The target is a KEOPS complex subunit from Ignisphaera aggregans, or possibly one domain of it: MIVRITVQISMSSREICDSVLESLEPDNVEVPKGIIIEMSCHQSIFIVDVKSEDTSVLTARNTIDDVLVHANLALKTLSSIDMR

The starting binder is a nanobody, numbered sequentially along its chain: DVQLVESGGGLVQPGGSLRLSCAASGRTSTLFDMGWFRQAPGKAREFVVAINRNGNTKDAVSLEGRFTISRDNAKNTVYLQINSLRPEDTAVYYCASRSVISTQVEFDEDEVDYWGQGTLVTVSS

Predicted complex (target, then binder):
């Protein structure tokens, strides 16, 4: 079964999106066999793509949730710096 | 913006070796993956080899390990070492980069954000 999930998150600026992207490390994400994770910025939109072959829909969804947790932590860190 | 400039192409004998260079300039902080593609006369452009920011590499299986990529982040330059050259390696070699963080080092042509102009490698017998 082939599963593709795309999540798009609007950021306040391209610079914020790039900073979030640069703070993420692909090695920090546990990736089940058969899953490819791609993250990028299109203008101010942060995009996460999860592509899966031969895995369950639940596994793909859990992988997206993990990536979003990491992205949210990066956003909170950047917002905390700005609020000082 | 980003510019990629290849160099080092030329005429080489079968069995020889050649090293190509690709210098990146401009906004290079978002060049996460870099790699090489090639296009032989009359054929579609194909993936050769790639390297990510951490130094992990992936080459096309059909090339039998004859193509090695390396990266000098201080110079924003990637290198392609081509060994045991064969006439079928004759092609225009393109430097490529994408601004995507991926758990897969190999990337498709449609994922490329920046292309170089290409450098011709001719293997004559």
């Amino acid at each position: 079964m082939i599963v593709r999930i795309t999540v798009q998150i609007s950021m306040s600026s391209r610079e914020i999106c790039d900073s979030v992207l640069e703070s993420l490390e692909p090695d920090n994400v546990e990736v089940p066999k058969g899953i490819i994770i791609e993250m990028s910025c299109h203008q101010s939109i942060f995009i996460v793509d999860v592509k899966s072959e031969d895995t369950s829909v639940l596994t793909a969804r859990n992988t997206i949730d993990d990536v979003l947790v990491h992205a949210n932590l990066a956003l909170k860190t950047l917002s905390s710096i700005d609020m000082r | 913006d980003v510019q990629l400039v290849e160099s080092g192409g030329g005429l080489v004998q079968p069995g020889g070796s050649l090293r190509l260079s690709c210098a990146a300039s401009g906004r290079t902080s978002t060049l996460f993956d870099m790699g090489w593609f090639r296009q032989a006369p009359g054929k579609a452009r194909e993936f050769v080899v790639a390297i990510n920011r951490n130094g992990n590499t992936k080459d096309a299986v059909s090339l039998e390990g004859r193509f090695t990529i390396s990266r000098d982040n201080a110079k924003n330059t990637v290198y392609l070492q081509i060994n045991s050259l064969r006439p079928e390696d004759t092609a225009v070699y393109y430097c490529a980069s994408r601004s995507v963080i991926s758990t897969q080092v190999e990337f498709d042509e449609d994922e490329v954000d920046y292309w170089g102009q290409g450098t011709l490698v001719t293997v004559s017998s």

All structures and binding outcomes here are computer predictions, not measurements.

## Candidate 1

N54->R/S99->E/Q104->R gives a predicted gain and becomes the parent. In CDR2, R54 turns a hydrogen bond with target D27 into a salt bridge. In CDR3, S99 only grazed the target, whereas E99 pairs with target R14. R104 keeps the glutamine's contact with target I36 and adds a salt bridge to target E38.

Elsewhere, binder S29 and S102 gain hydrogen bonds to target E22 and E38, respectively, and binder I101 reaches target E25. Each mutation places a charge beside its opposite, which plausibly helps, but their separate shares are unknown.

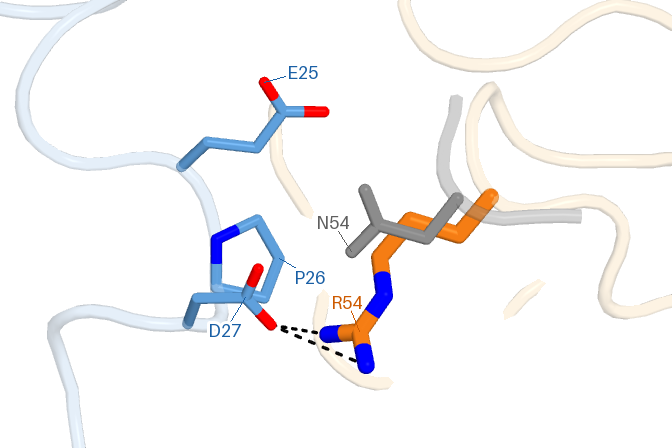
N54->R near target E25, P26 and D27, with the old side chain gray, the new one orange and target residues blue. In every panel, a dashed line is a polar contact in that particular model; the description keeps to bonds found in a majority of the models.

## Candidate 2

With R27->W/S102->D/E111->D, computed binding goes down sharply, and the binder cannot be placed reliably. In the parent, CDR1's R27 forms a salt bridge with target D18, while CDR3's S102 hydrogen-bonds to target E38 and E111 lies near that same acid. Tryptophan cannot keep the bridge, and D102 would put a negative charge against E38. Either could contribute, but no mutation is isolated.

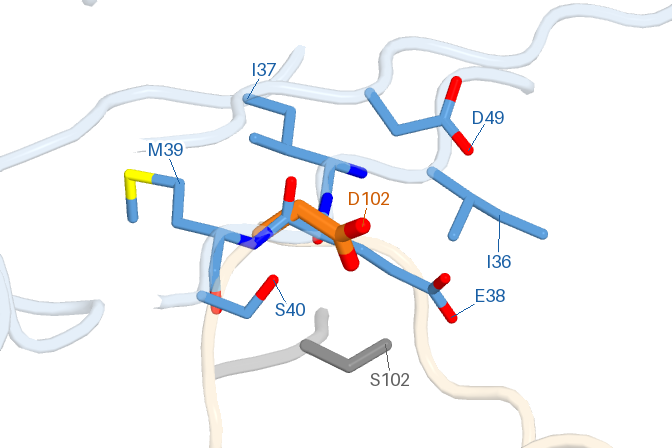
S102->D, laid onto the parent's pose, near target I37, E38 and M39.

## Candidate 3

R104->N comes out behind in the prediction. Asparagine still touches target I36, but the salt bridge to target E38 disappears, as does binder S102's hydrogen bond to it. A long, positive side chain seems useful here because it can lie along the isoleucine and still reach the acid.

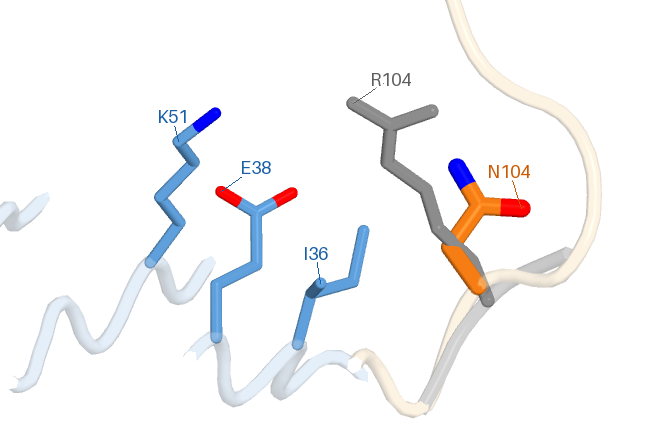
R104->N beside target I36, E38 and K51.

## Candidate 4

T103->F brings a large predicted loss, with no dependable pose. In the parent, this CDR3 threonine rests against target V31 and I37. It pairs backbone to backbone with I37, and its hydroxyl also bonds to that residue's backbone. Phenylalanine lacks the hydroxyl and may be too bulky for such close pairing.

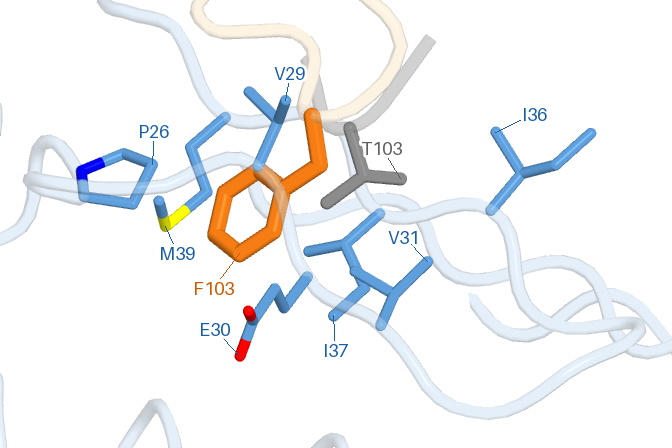
T103->F among target P26, V31, I36 and I37.

## Candidate 5

For T30->V/I101->V/S102->D, predicted affinity decreases steeply and the binder's position becomes uncertain. The parent's T30, in CDR1, touches target D18. Its I101 nestles against target L21, E25, P26 and M39, where a shorter valine might leave a gap. S102->D again sets acid against acid at target E38. That makes it a suspect in both combined losses, though it is never tested alone.

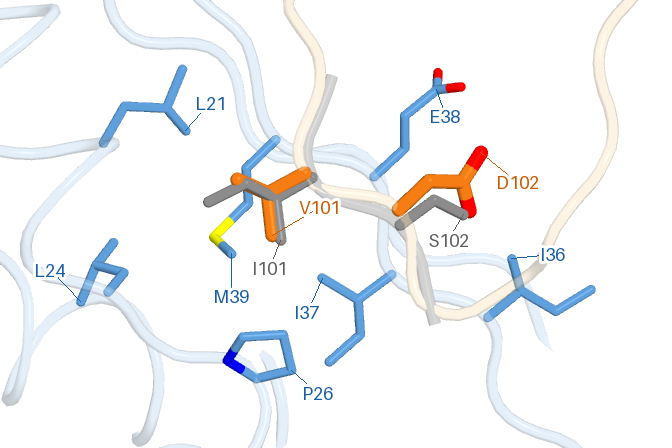
I101->V/S102->D near target L21, P26, E38 and M39.

## Candidate 6

Computed binding goes down with E111->Y. Binder E111 sits near the like charge of target E38, so removing its charge might look helpful, yet the tyrosine variant has no well-defined pose. The ring may be hard to accommodate, but the contacts do not establish a cause.

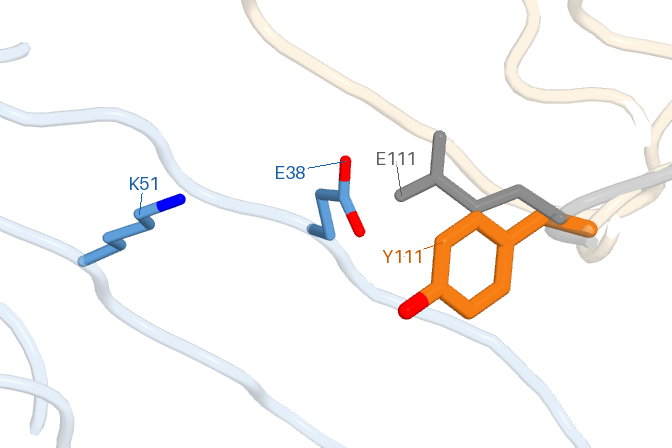
E111->Y near target E38 and K51.

## Candidate 7

D33->T comes out ahead in the prediction and is carried forward. Neither side chain at this CDR1 position makes lasting contact with the target, although the neighboring binder F32 now touches target E25. The effect is probably indirect, perhaps through loop shape or through less negative charge on a binder facing an acidic surface.

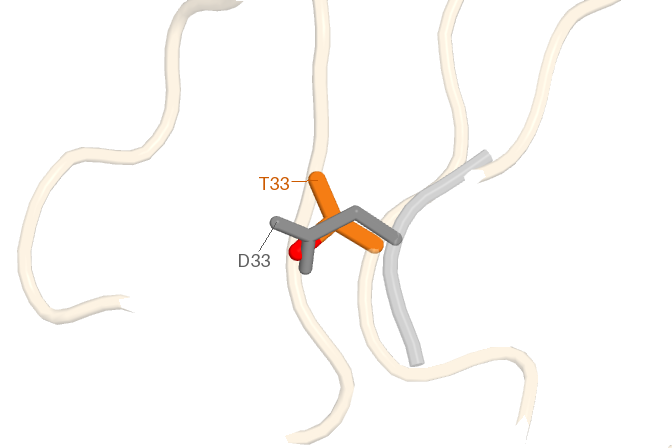
D33->T, with no target residue close enough to be drawn.

## Candidate 8

Predicted affinity decreases greatly with S102->W, and no trustworthy pose emerges. The parent's serine fits against target E38 and donates a hydrogen bond to it. A large indole ring probably cannot occupy the same space or reproduce that geometry.

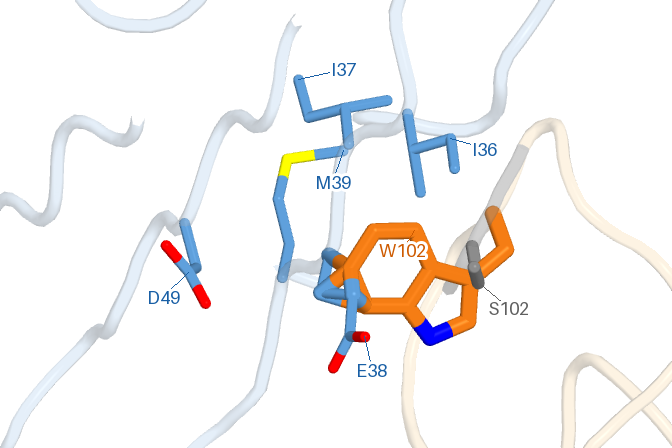
S102->W beside target I36, I37, E38 and M39.

## Candidate 9

T103->V is a predicted loss. Valine keeps the backbone pairing with target I37 and the contact with target V31, while its other side-chain contact shifts from I37 to I36. The additional hydrogen bond to the I37 backbone is gone. Since valine has nearly the shape of threonine, the comparison suggests that the hydroxyl itself matters.

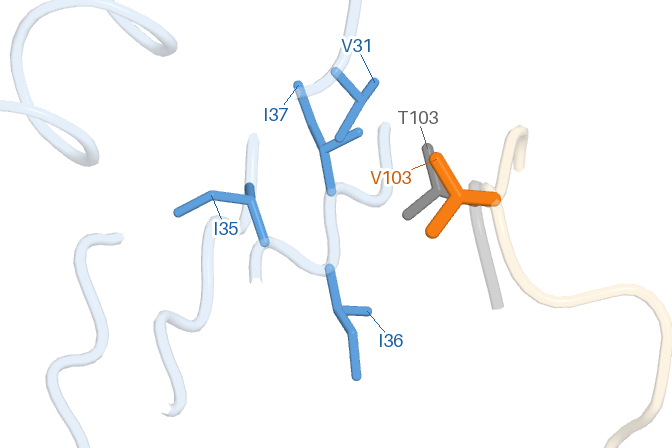
T103->V near target V31, I35, I36 and I37.

## Candidate 10

R98->H falls far behind in the prediction, leaving the binding mode unresolved. In the parent, CDR3's R98 forms a salt bridge with target E38. Histidine is shorter and mostly uncharged at neutral pH, so it likely supplies neither the reach nor the charge.

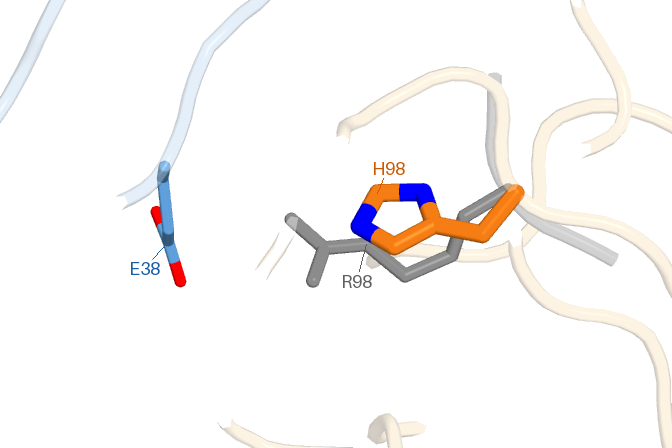
R98->H near target E38.

## Candidate 11

With S102->L, computed binding drops steeply and the binder finds no convincing placement. Leucine is smaller than tryptophan, but it still replaces a hydrogen-bond donor with hydrocarbon beside target E38. Crowding a carboxylate without offering it a polar partner is probably costly.

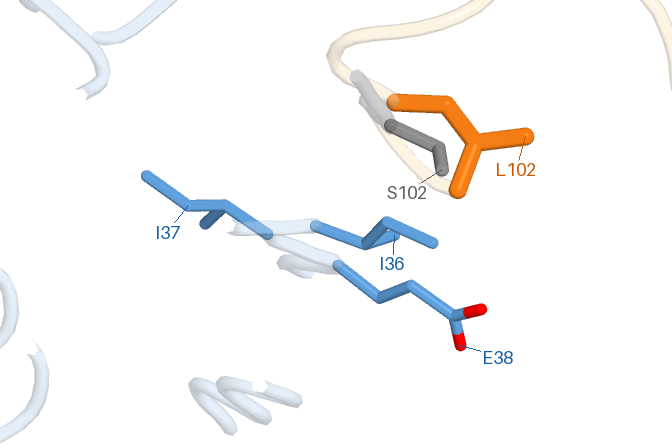
S102->L beside target I36, I37 and E38.

## Candidate 12

E111->G leaves predicted affinity about the same, and the parent is retained. Glycine removes the like charge near target E38 and makes no persistent contact of its own. The repulsion therefore seems minor, or its relief is offset by a more flexible loop. The earlier loss with tyrosine more likely reflects the added ring than the missing glutamate.

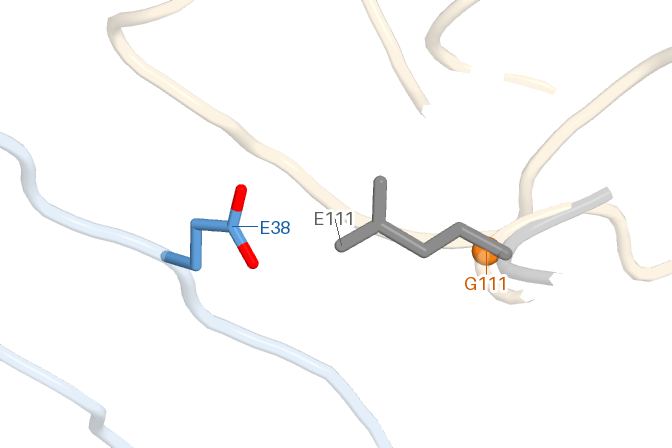
E111->G near target E38.

## Candidate 13

S102->V produces a large predicted loss, again without a reliable pose. Even this modest, branched side chain cannot stand in for serine against target E38. Taken with leucine and tryptophan, it suggests that the position needs small size, a hydroxyl, or both.

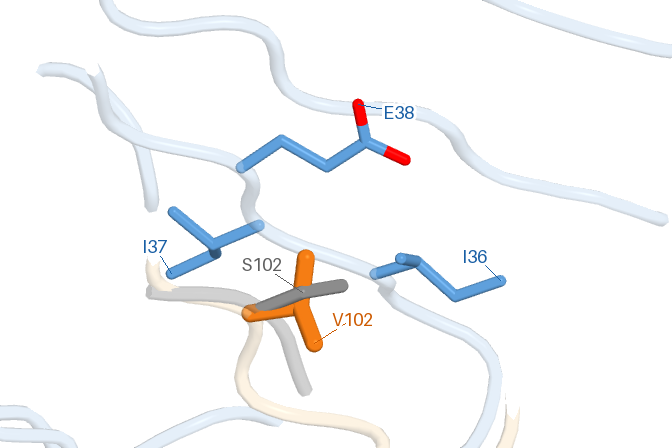
S102->V beside target I36, I37 and E38.

## Candidate 14

T103->F, now on the parent carrying T33, comes out behind in the prediction, though less severely than before. This time there is a pose to inspect. The ring contacts target P26 and I37 and the backbone pairing survives, but the hydroxyl's bond and the contact with target V31 are lost.

Elsewhere, binder R54 gains a hydrogen bond to the backbone of target E25, while binder S29 loses its bond to target E22. As with valine, nonpolar contact does not appear to make up for the hydroxyl.

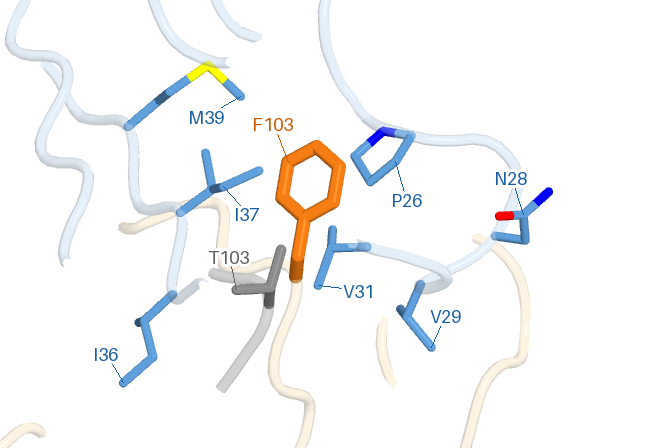
T103->F among target P26, V29, V31 and I37.

## Candidate 15

Predicted affinity increases with I101->L, which joins the parent. Leucine preserves the backbone hydrogen bond to target M39 and the side-chain contacts with target L21 and M39. It gives up target P26 and meets L24 and E25. The two side chains are equal in size, so branching farther from the backbone probably fits this largely hydrophobic patch between helix and strand more closely.

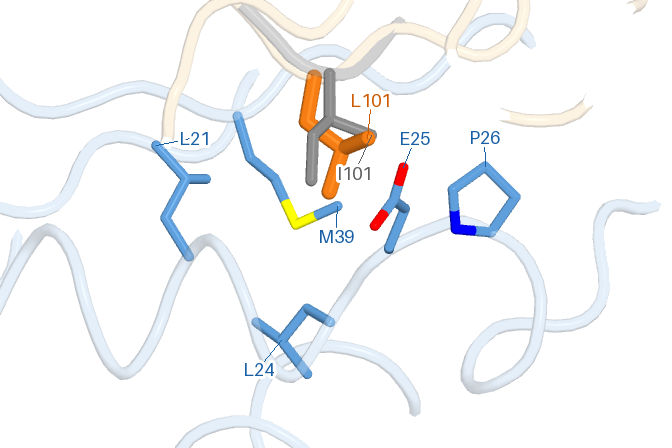
I101->L among target L21, L24, E25, P26 and M39.

## Candidate 16

Computed binding is essentially unchanged by R27->S, so the parent stays. Serine has no stable target contact, which removes both the salt bridge to target D18 and the like-charge approach to target R14. Binder F32 also loses touch with target E25. The attraction and repulsion may roughly cancel, a reminder to judge a salt bridge together with its neighbors.

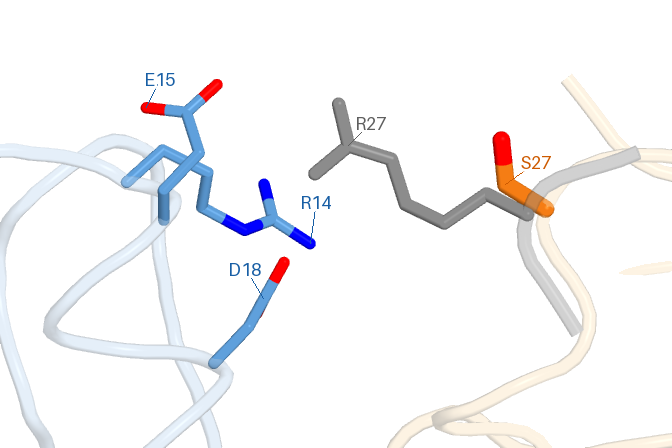
R27->S near target R14, E15 and D18.

## The final design and its target

The best design is candidate 15, which carries D33->T/N54->R/S99->E/I101->L/Q104->R: DVQLVESGGGLVQPGGSLRLSCAASGRTSTLFTMGWFRQAPGKAREFVVAINRRGNTKDAVSLEGRFTISRDNAKNTVYLQINSLRPEDTAVYYCASREVLSTRVEFDEDEVDYWGQGTLVTVSS

It comes out far ahead of the start in the prediction, and its modelled interface is moderately confident.

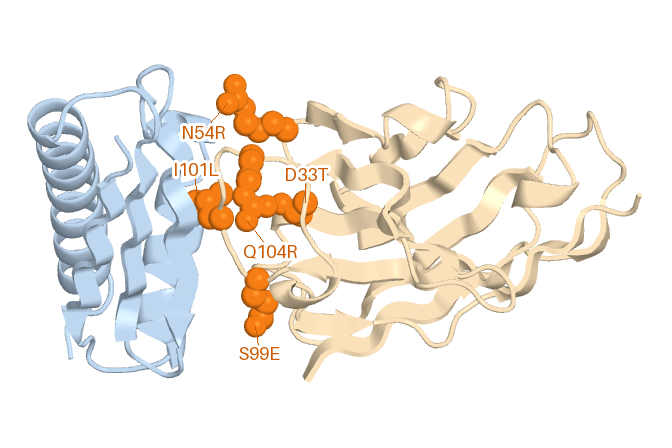
The whole final complex, with the target pale blue, the binder pale orange and side chains that differ from the start as orange spheres.

The predictions favor a CDR3 that runs along the target's strand, with binder positions 101 and 103 pairing to the backbones of target M39 and I37. Leucine is preferred at 101, against target L21, L24 and M39. Threonine is preferred at 103, where its hydroxyl also bonds to the strand.

Target E38 is the polar center of the site, and the predictions favor surrounding it with binder R98, R104 and a small, hydrogen-bonding S102. Binder E99 complements target R14, although its benefit is not isolated. Along the target's helix, binder S29, T30, F32 and R53 add contacts spanning target D18 to E25. Binder R54 is retained, but its bridge to target D27 is absent from the final model. Away from direct contact, threonine is favored over aspartate at binder position 33.

The changes the predictions disfavor are bulky or nonpolar side chains at binder 102, probably an acid there too, loss of the hydroxyl at 103, and shorter, neutral replacements for R98 or R104. Binder positions 27 and 111 tolerate a small side chain with no predicted gain, while tyrosine at 111 is best avoided.